An antibody Fv against a DUF2007 domain

The target was a DUF2007 domain-containing protein from a Flavobacteriaceae bacterium. Its site combined a lysine-rich C-terminal helix, an adjacent strand and part of another helix.

Target sequence: MNDVFTLLCASNVVEAQRVKASLEENNIFPIIKDESESARLAGFGSTSMMQQVWVAKSDLKKAKSII

Starting Fv: VH: EVQLVESGGGLVQPGGSLRLSCAASGFTFSGSLMTWVRQAPGKGLEWVSYISRNGFIIYYADSVKGRFTISRDNSKNTLYLQMNSLRAEDTAVYYCAREPFGDYSFYLDVWGQGTLVTVSS VL: DIQMTQSPSSLSASVGDRVTITCQASQDIDDDLNWYQQKPGKAPKLLIYDADDLETGVPSRFSGSGSGTDFTFTISSLQPEDIATYYCQQDSYQTSTFGQGTKVEIK

Modelled complex:
């Protein structure tokens, strides 16, 4: 895949996983990035369980339409 | 017949708040992607905000981010724009517009008539 | 942050003239470019979407072309009812951007 990935949304884990499932039902395969992991690696604990949902640029318009 | 009707515009002082509504009829609102666009008097069009059909995906122009909140109530066929911390440069006619379902495109095929917001001392 | 630059800002032409307006994007937007017409006191009206697709009910004298960063809108034979301001809009990214507009008048 030579496509560039771009941020679709960020939300709590439950919502982000629901978005991921909906995208996969439509043959879009997102990358999930854990914001808590980023804060943890920087020495911060986080009480927020946030995940970023990233999609290929070529899938952005379809992804925005189905969720 | 497909129709969008904005309301809630008016005169407000800087720092004030105002809530705009956009009533939809003649189409399946819950399946539509919705956008706010504004136009300052004598100026061009400025895209303001977008909301996906279920309200999960929301984007804002940098000029309004943190001050404006887009929302929708699909049970009432209504789109909203909550505008806080208003500034003189927010003075404009505000249009709501829809994007066609199923095209995976964000062109705006139906527009309302607009509602005027004036922010002045 | 996508910038959309229209040229010219205004033009004046005679009935029957060919009118050409250009729109340039600050980065590649594929064919995700739409054209709108706005008459004084009215809401904008979609004419062309995805660079070259004519909206239903729009007269065939209107056309569009281009891809990537450079786009052209043409009125093949200007009519009196075509007096308006025309806007391009990119819809390729998370946020959207309009050009600054081109005012078209009759000489």
């Amino acid at each position: 895949m030579n496509d560039v990935f771009t941020l679709l949304c960020a939300s709590n884990v439950v919502e982000a996983q629901r978005v991921k499932a909906s995208l996969e039902e439509n043959n879009i395969f997102p990358i999930i990035k854990d914001e808590s992991e980023s804060a943890r690696l920087a020495g911060f604990g986080s009480t927020s369980m946030m995940q970023q949902v990233w999609v290929a640029k070529s899938d952005l318009k379809k992804a925005k339409s189905i969720i | 017949e497909v129709q969008l009707v904005e309301s809630g515009g008016g005169l407000v002082q800087p720092g004030g708040s105002l809530r705009l509504s956009c009533a939809a009829s003649g189409f399946t609102f819950s399946g539509s992607l919705m956008t706010w666009v504004r136009q300052a008097p004598g100026k061009g069009l400025e895209w303001v905000s977008y909301i996906s059909r279920n309200g999960f995906i929301i984007y804002y122009a940098d000029s309004v981010k943190g001050r404006f909140t887009i929302s929708r109530d699909n049970s009432k066929n209504t789109l909203y724009l909550q505008m806080n911390s208003l500034r003189a440069e927010d003075t404009a006619v505000y249009y709501c517009a829809r994007e066609p379902f199923g095209d995976y495109s964000f062109y705006l095929d139906v527009w309302g008539q607009g509602t005027l917001v004036t922010v002045s001392s | 942050d996508i910038q959309m630059t229209q040229s010219p800002s205004s033009l004046s032409a005679s009935v029957g003239d060919r009118v050409t307006i250009t729109c340039q994007a600050s980065q590649d937007i594929d064919d995700d470019l739409n054209w709108y017409q706005q008459k004084p006191g009215k809401a904008p009206k979609l004419l062309i979407y995805d660079a070259d697709d004519l909206e239903t009910g729009v007269p065939s004298r209107f056309s569009g072309s281009g891809s990537g960063t450079d786009f052209t809108f043409t009125i093949s034979s200007l009519q009196p009812e075509d007096i308006a301001t025309y806007y391009c809009q990119q819809d390729s990214y998370q946020t959207s951007t309009f050009g600054q507009g081109t005012k078209v008048e009759i000489k």

All structures and binding effects here came from computation rather than experiment. Heavy and light chain residues are prefixed H: and L:, target residues have no prefix, and numbering is sequential along each chain. Each mutant was compared with the parent sequence, the best design up to that point.

Initially, CDR-H2 lay against the strand around Leu8 and the terminal Ile67, CDR-H3 met the helix from Lys61 to Ser65, and the light chain reached Lys57, Lys61, Lys64 and the strand.

With H:Tyr59 to Phe and H:Phe106 to Met, predicted affinity diminished. The tyrosine in CDR-H2 had hydrogen-bonded to the Leu8 backbone, whereas phenylalanine, lacking the hydroxyl, only packed against Leu8 and Lys64. Methionine in CDR-H3 kept Lys64 but lost Lys61. Either loss could have mattered.

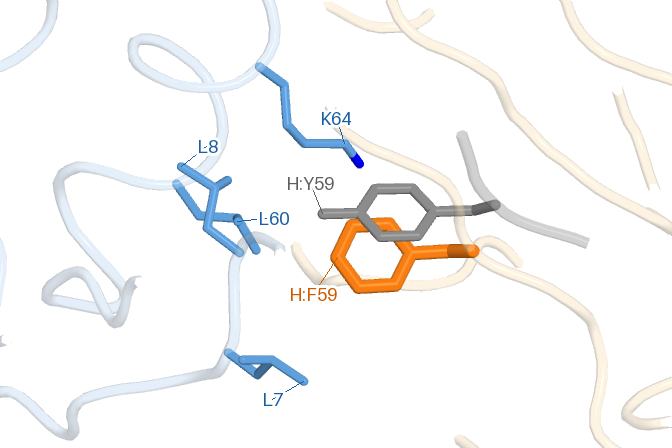
H:Tyr59 to Phe near Leu8 and Lys64, with the old side chain gray, the new one orange and target residues blue. These views use one predicted model apiece and draw its polar contacts as dashes; the discussion ignores those that don't recur across predictions.

Once H:Tyr104 to Phe and L:Gln94 to Asn were introduced, the modelled interaction weakened. No reliable pose emerged. The tyrosine had rested on Lys62 and Ser65, while the CDR-L3 glutamine had hydrogen-bonded to Thr6, Leu7 and Lys64. The shorter asparagine may have been unable to span that network.

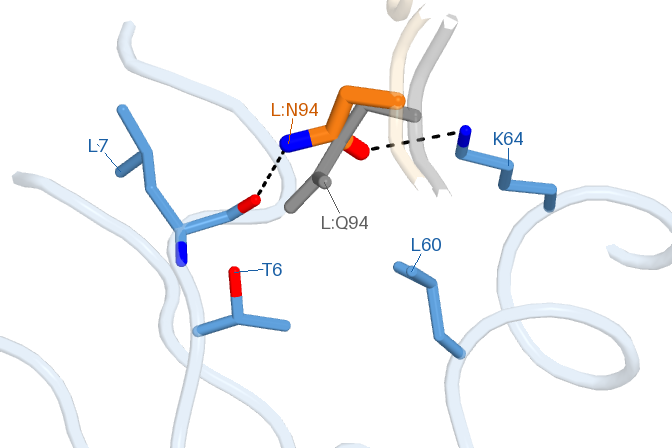
L:Gln94 to Asn near Thr6, Leu7, Leu60 and Lys64.

The mutant with H:Asn54 to Ser, H:Tyr104 to Phe and H:Phe106 to Met was predicted to bind more strongly and became the parent sequence. Where asparagine had grazed Ile67, serine hydrogen-bonded to its backbone, although H:Ser52 lost its own bond there. H:Phe104 preserved the tyrosine's packing, and H:Met106 covered Lys61, Lys64 and Ser65. Their presence here hinted that the earlier losses came from the swaps at H:59 and L:94.

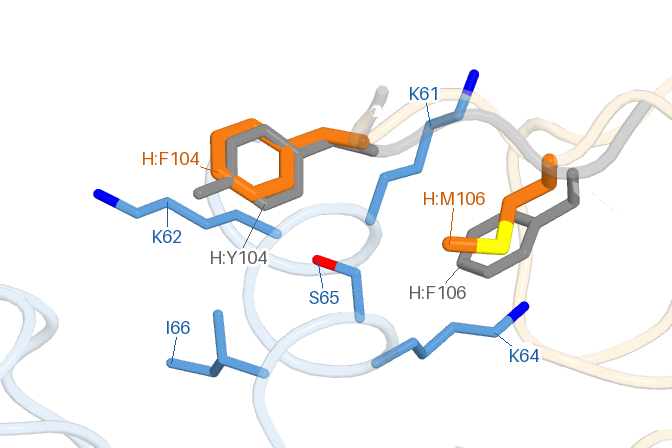
H:Tyr104 to Phe and H:Phe106 to Met near Lys61, Lys62, Lys64 and Ser65.

The combination of H:Ile57 to Leu, L:Asp91 to Glu and L:Tyr93 to Val was expected to bind far less avidly. The isoleucine had packed on Leu8, Cys9 and Ile67, the aspartate had paired with Lys61, and the tyrosine had lain against Lys57. With no dependable pose, the cause was unclear, though valine offers a lysine much less surface than a ring does.

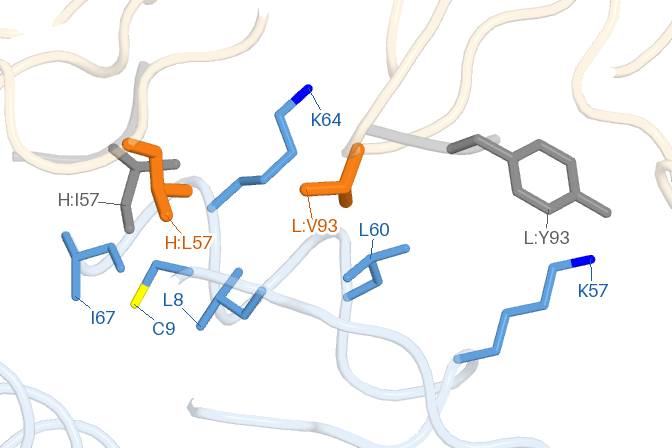
H:Ile57 to Leu and L:Tyr93 to Val near Leu8, Cys9, Lys57 and Lys64.

Carrying H:Ile57 to Leu and L:Tyr93 to Trp, the binder improved in predicted binding, and both swaps entered the parent sequence. Leucine stayed on Leu8 and traded Cys9 and Ile67 for Lys64. Tryptophan retained the Lys57 packing and the main-chain bond to Lys64. Both can lie along a lysine's hydrocarbon stem, but their contributions were not separated.

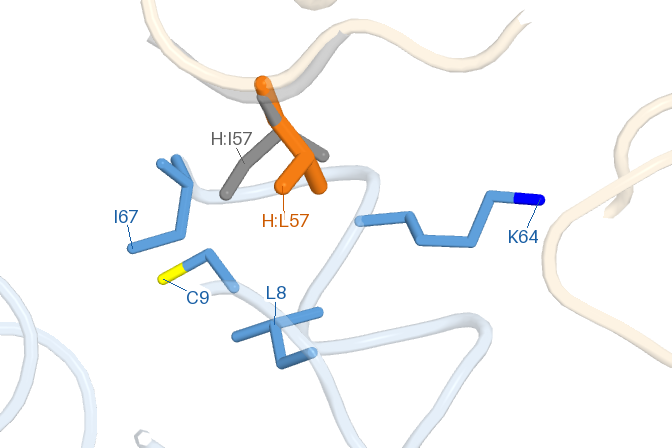
H:Ile57 to Leu near Leu8, Cys9, Lys64 and Ile67.

Introducing H:Leu57 to Val, L:Ser92 to Asp and L:Gln94 to Tyr sharply decreased computed affinity. The complex could not be modelled with confidence. Valine shortened the side chain that had reached Leu8 and Lys64, aspartate replaced a hydrogen-bond partner of Lys57, and a bulky ring probably fitted poorly into the glutamine's polar network.

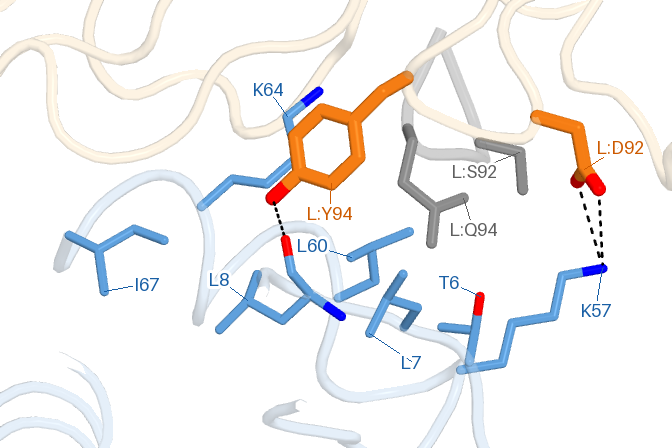
L:Gln94 to Tyr and L:Ser92 to Asp near Thr6, Leu7, Lys57 and Lys64.

For H:Leu57 to Ile, H:Met106 to Phe and L:Trp93 to Asp, predicted affinity fell steeply. There was again no trustworthy pose. The heavy-chain swaps restored starting residues, so suspicion fell on the aspartate, whose charge may have been a poor substitute for a ring against Lys57.

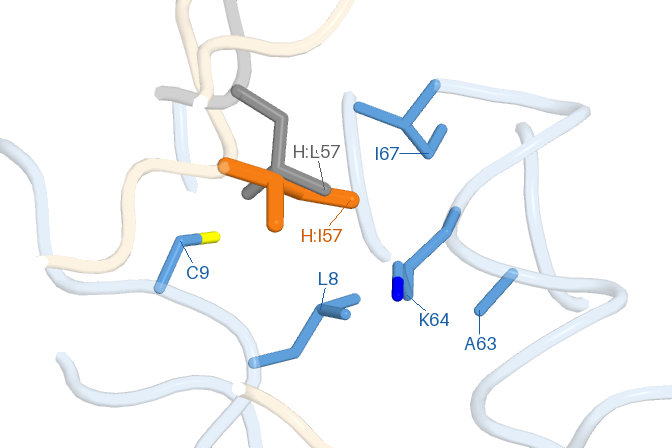
H:Leu57 to Ile near Leu8, Cys9, Lys64 and Ile67.

Once H:Ser52 to Gly, H:Met106 to Phe and L:Trp93 to Gly were in place, the modelled interaction weakened greatly. The serine had only brushed the target, and phenylalanine still packed on Lys61 and Lys64. L:Gly93 kept the main-chain bond to Lys64 but lost the Lys57 packing, while L:Ser92 let go of Lys57 and L:Gln94 of Thr6. The ring may therefore have steadied the whole loop.

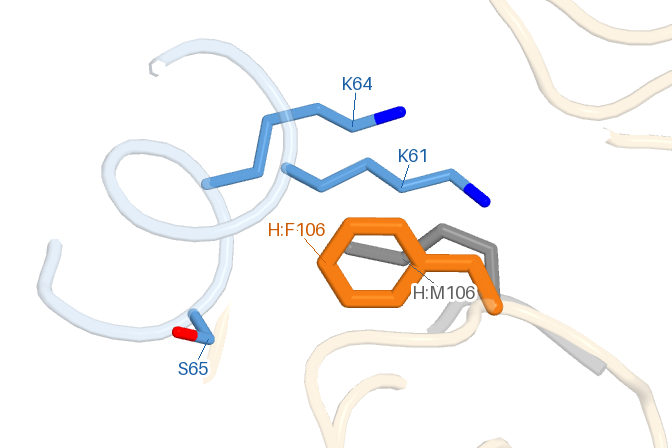
H:Met106 to Phe near Lys61, Lys64 and Ser65.

The mutant with H:Tyr59 to Asp and H:Phe104 to Thr was expected to show weaker binding. Aspartate made no lasting contact where tyrosine had held Leu8 and Lys64, and threonine kept Lys62 but lost Ser65. Both were presumably too short. H:Leu33, H:Tyr50 and L:Gln94 also lost contacts.

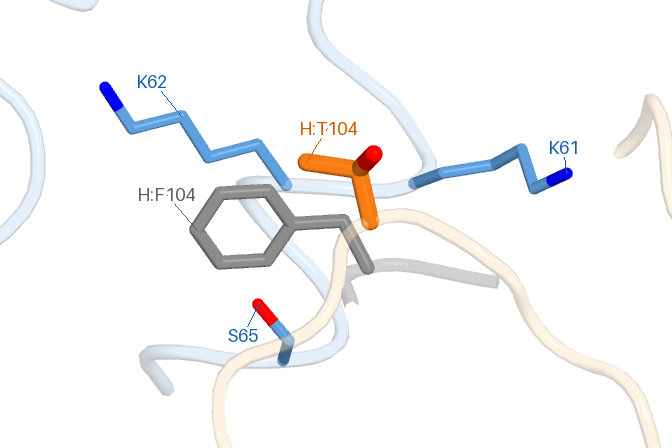
H:Phe104 to Thr near Lys61, Lys62 and Ser65.

The combination of H:Leu57 to Pro, H:Phe104 to Tyr and L:Asp30 to Thr was predicted to bind much less avidly. Proline left Leu8 and Lys64 for Ile67, and its rigid backbone may have distorted CDR-H2, since H:Phe56 lost Ile67. Tyrosine packed only on Lys62, and threonine gave up the aspartate's marginal contact with Lys57.

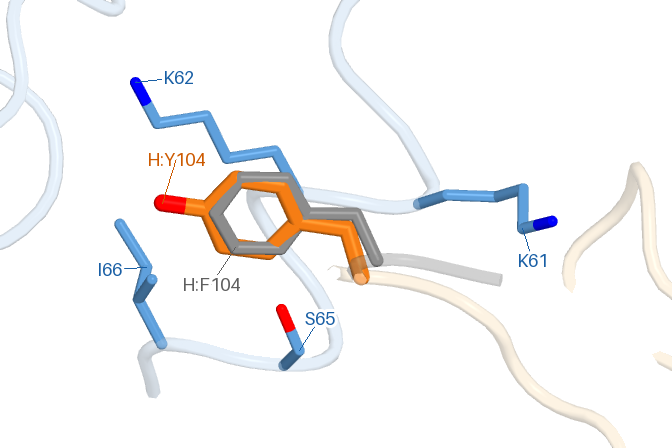
H:Phe104 to Tyr near Lys61, Lys62, Ser65 and Ile66.

Carrying H:Phe104 to Tyr and L:Asp91 to Thr, the binder was about unchanged in predicted binding, and the parent sequence stood. Tyrosine covered Lys62 and Ser65 as phenylalanine had. Threonine gave up the salt bridge to Lys61, which was apparently dispensable here, perhaps because L:Asp32 also paired with that lysine.

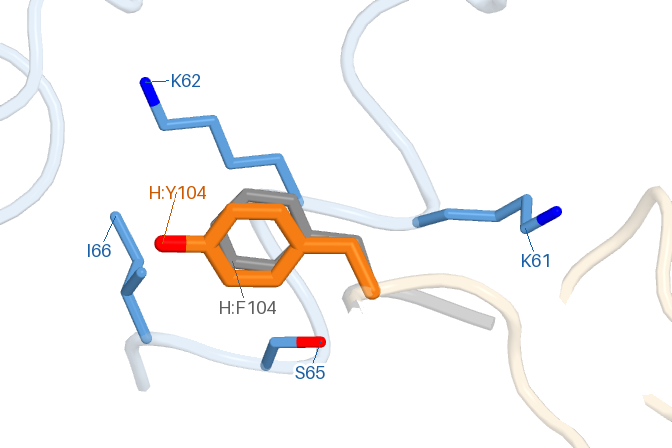
H:Phe104 to Tyr beside Lys61, Lys62, Ser65 and Ile66.

Introducing H:Ser54 to Thr, H:Phe104 to Ile and H:Ser105 to Arg decreased computed affinity. Threonine preserved the bond to Ile67, but isoleucine lost Ser65, suggesting that a ring spanned this part of the helix better. Arginine found no stable partner where serine had skimmed Lys61, and the nearby lysines may have repelled it.

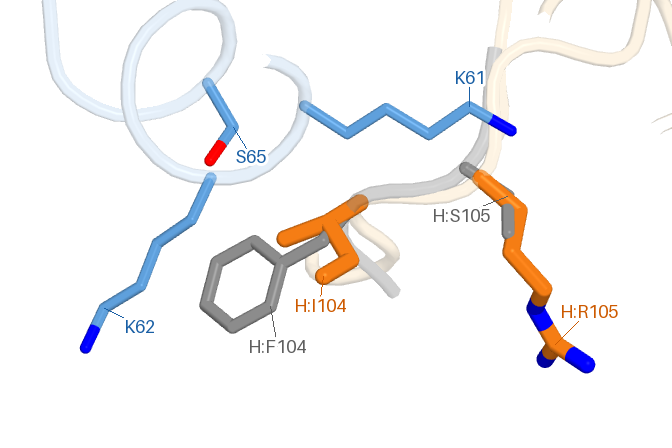
H:Phe104 to Ile and H:Ser105 to Arg near Lys61, Lys62 and Ser65.

With H:Arg53 to Ile and L:Asp91 to Asn, predicted affinity diminished. The arginine had packed on Ile66 and hydrogen-bonded to its backbone, which isoleucine's side chain cannot do. Asparagine lost the Lys61 salt bridge, and a new bridge from L:Asp30 to Lys57 evidently did not offset these changes.

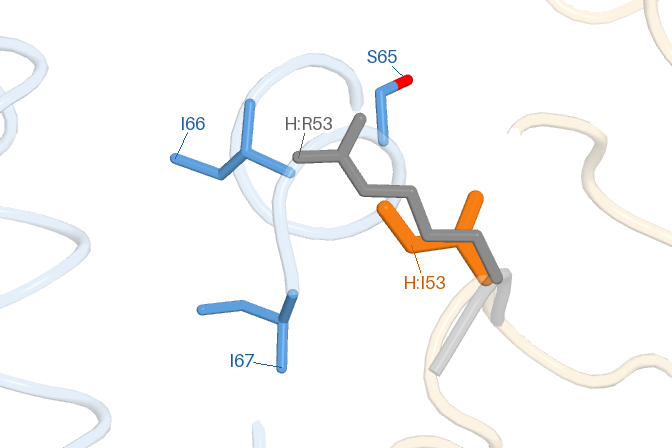
H:Arg53 to Ile near Ser65, Ile66 and Ile67.

Once H:Leu33 to Ile and L:Asp50 to Asn were introduced, the modelled interaction stayed much the same, and neither swap was kept. Isoleucine in CDR-H1 packed on Ser65 like the similarly sized leucine. The CDR-L2 residue only grazed Lys61 in either form, so its charge probably mattered little.

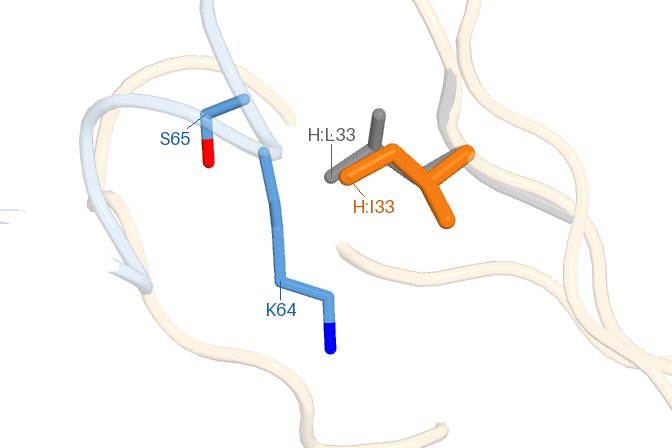
H:Leu33 to Ile near Lys64 and Ser65.

The mutant with H:Phe104 to Tyr and L:Trp93 to Tyr was expected to bind on par with the parent sequence, which stayed in place. Both tyrosines reproduced the contacts of the rings they replaced, and H:Ser52 regained its bond to Ile67. Having a ring seemed to matter more than which ring it was.

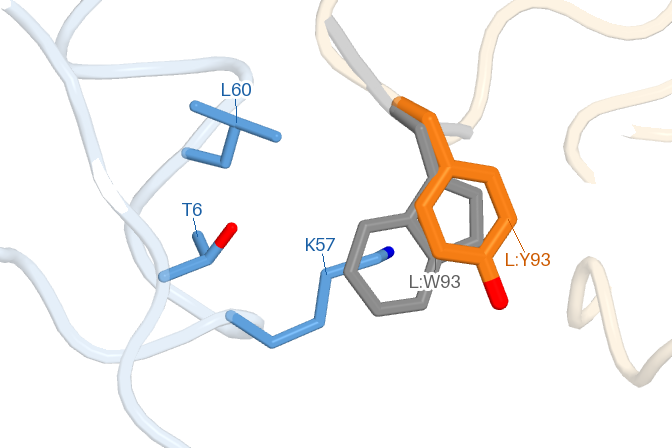
L:Trp93 to Tyr near Thr6, Lys57 and Leu60.

The combination of H:Tyr50 to Gln and H:Phe56 to Ile was predicted to bind more avidly and became the parent sequence. Tyrosine had packed on Lys64 and bonded to its backbone, whereas glutamine hydrogen-bonded to its side chain. Isoleucine kept Glu15, Val19 and Ile67, while H:Leu57 took over Cys9. H:Ser54 gained a main-chain bond to Ile67 and H:Leu33 reached Lys64, although H:Arg53 lost its bond to Ile66. The smaller residues may together have let CDR-H2 settle closer.

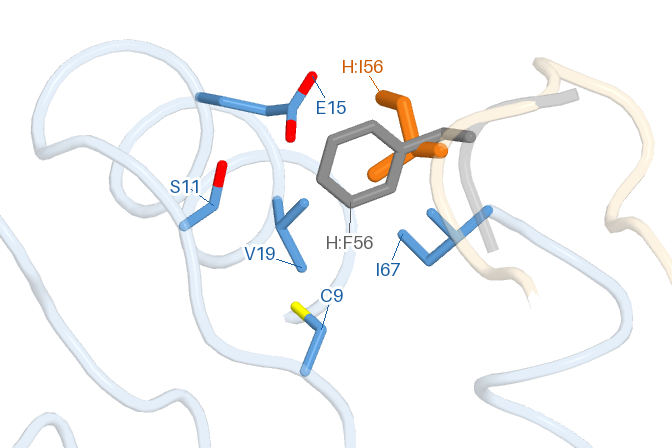
H:Phe56 to Ile near Cys9, Glu15, Val19 and Ile67.

Carrying H:Tyr59 to Gln and L:Asp91 to Gly, the binder was severely impaired in predicted binding. Glutamine held neither Leu8 nor Lys64, and glycine lost the Lys61 salt bridge. L:Ser92 also lost its main-chain bond to Lys57, so added flexibility in CDR-L3 may have compounded the loss of the tyrosine.

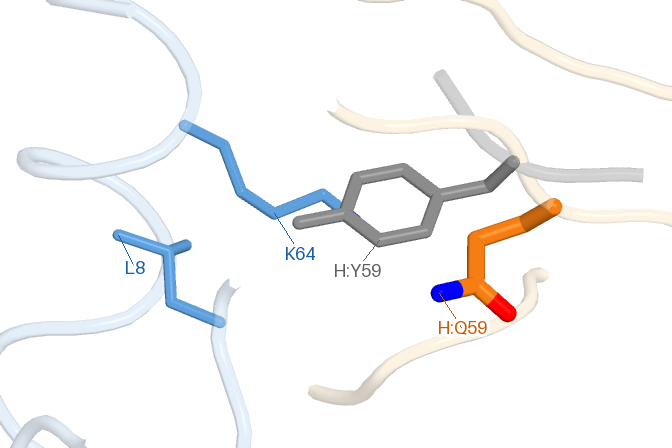
H:Tyr59 to Gln near Leu8 and Lys64.

Introducing H:Leu33 to Phe and L:Asp91 to Ala greatly decreased computed affinity. No credible pose remained. The leucine had fitted against Lys64 and Ser65, where a ring may have been too bulky, and alanine could not pair with Lys61.

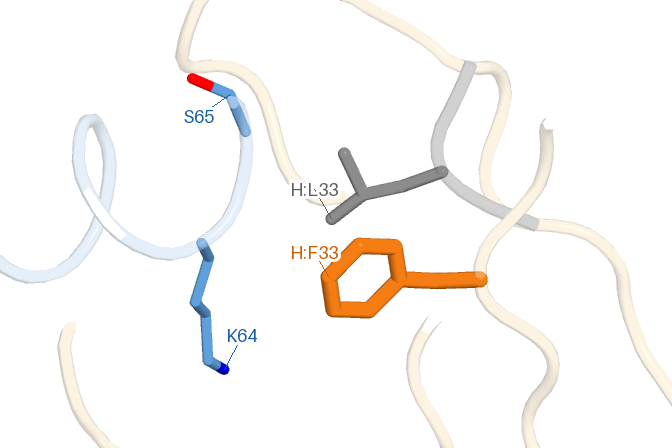
H:Leu33 to Phe near Lys64 and Ser65.

The best design overall carried H:Tyr50 to Gln, H:Asn54 to Ser, H:Phe56 to Ile, H:Ile57 to Leu, H:Tyr104 to Phe, H:Phe106 to Met and L:Tyr93 to Trp. It was predicted to bind far better than the start, with a confidently modelled interface.

Final Fv: VH: EVQLVESGGGLVQPGGSLRLSCAASGFTFSGSLMTWVRQAPGKGLEWVSQISRSGILIYYADSVKGRFTISRDNSKNTLYLQMNSLRAEDTAVYYCAREPFGDFSMYLDVWGQGTLVTVSS VL: DIQMTQSPSSLSASVGDRVTITCQASQDIDDDLNWYQQKPGKAPKLLIYDADDLETGVPSRFSGSGSGTDFTFTISSLQPEDIATYYCQQDSWQTSTFGQGTKVEIK

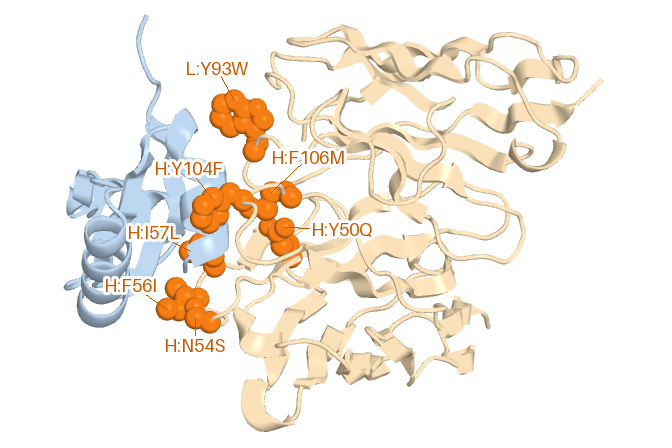
The final complex, with the target pale blue, the binder pale orange and side chains that differ from the start as orange spheres.

The predictions favored a binder that surrounded the helix lysines while hydrogen-bonding to the strand and the chain end. Tyrosine at H:59 and glutamine at L:94 linked the strand to Lys64, and every mutant replacing either fared worse. Aromatic rings suited L:93 against Lys57 and H:104 against Lys62 and Ser65. Aliphatic side chains suited H:33, H:56, H:57 and H:106, with glutamine at H:50 bonding to Lys64, and serine at H:54 and arginine at H:53 beside Ile67. Aspartates at L:32 and L:91 met Lys61, though threonine was tolerated at L:91.

Since the swaps came in groups, the cautions were inferences. The predictions argued against small residues at L:93, nonaromatic ones at H:104, proline at H:57, a ring at H:33, glycine or alanine at L:91, and added positive charge beside the lysine-rich helix.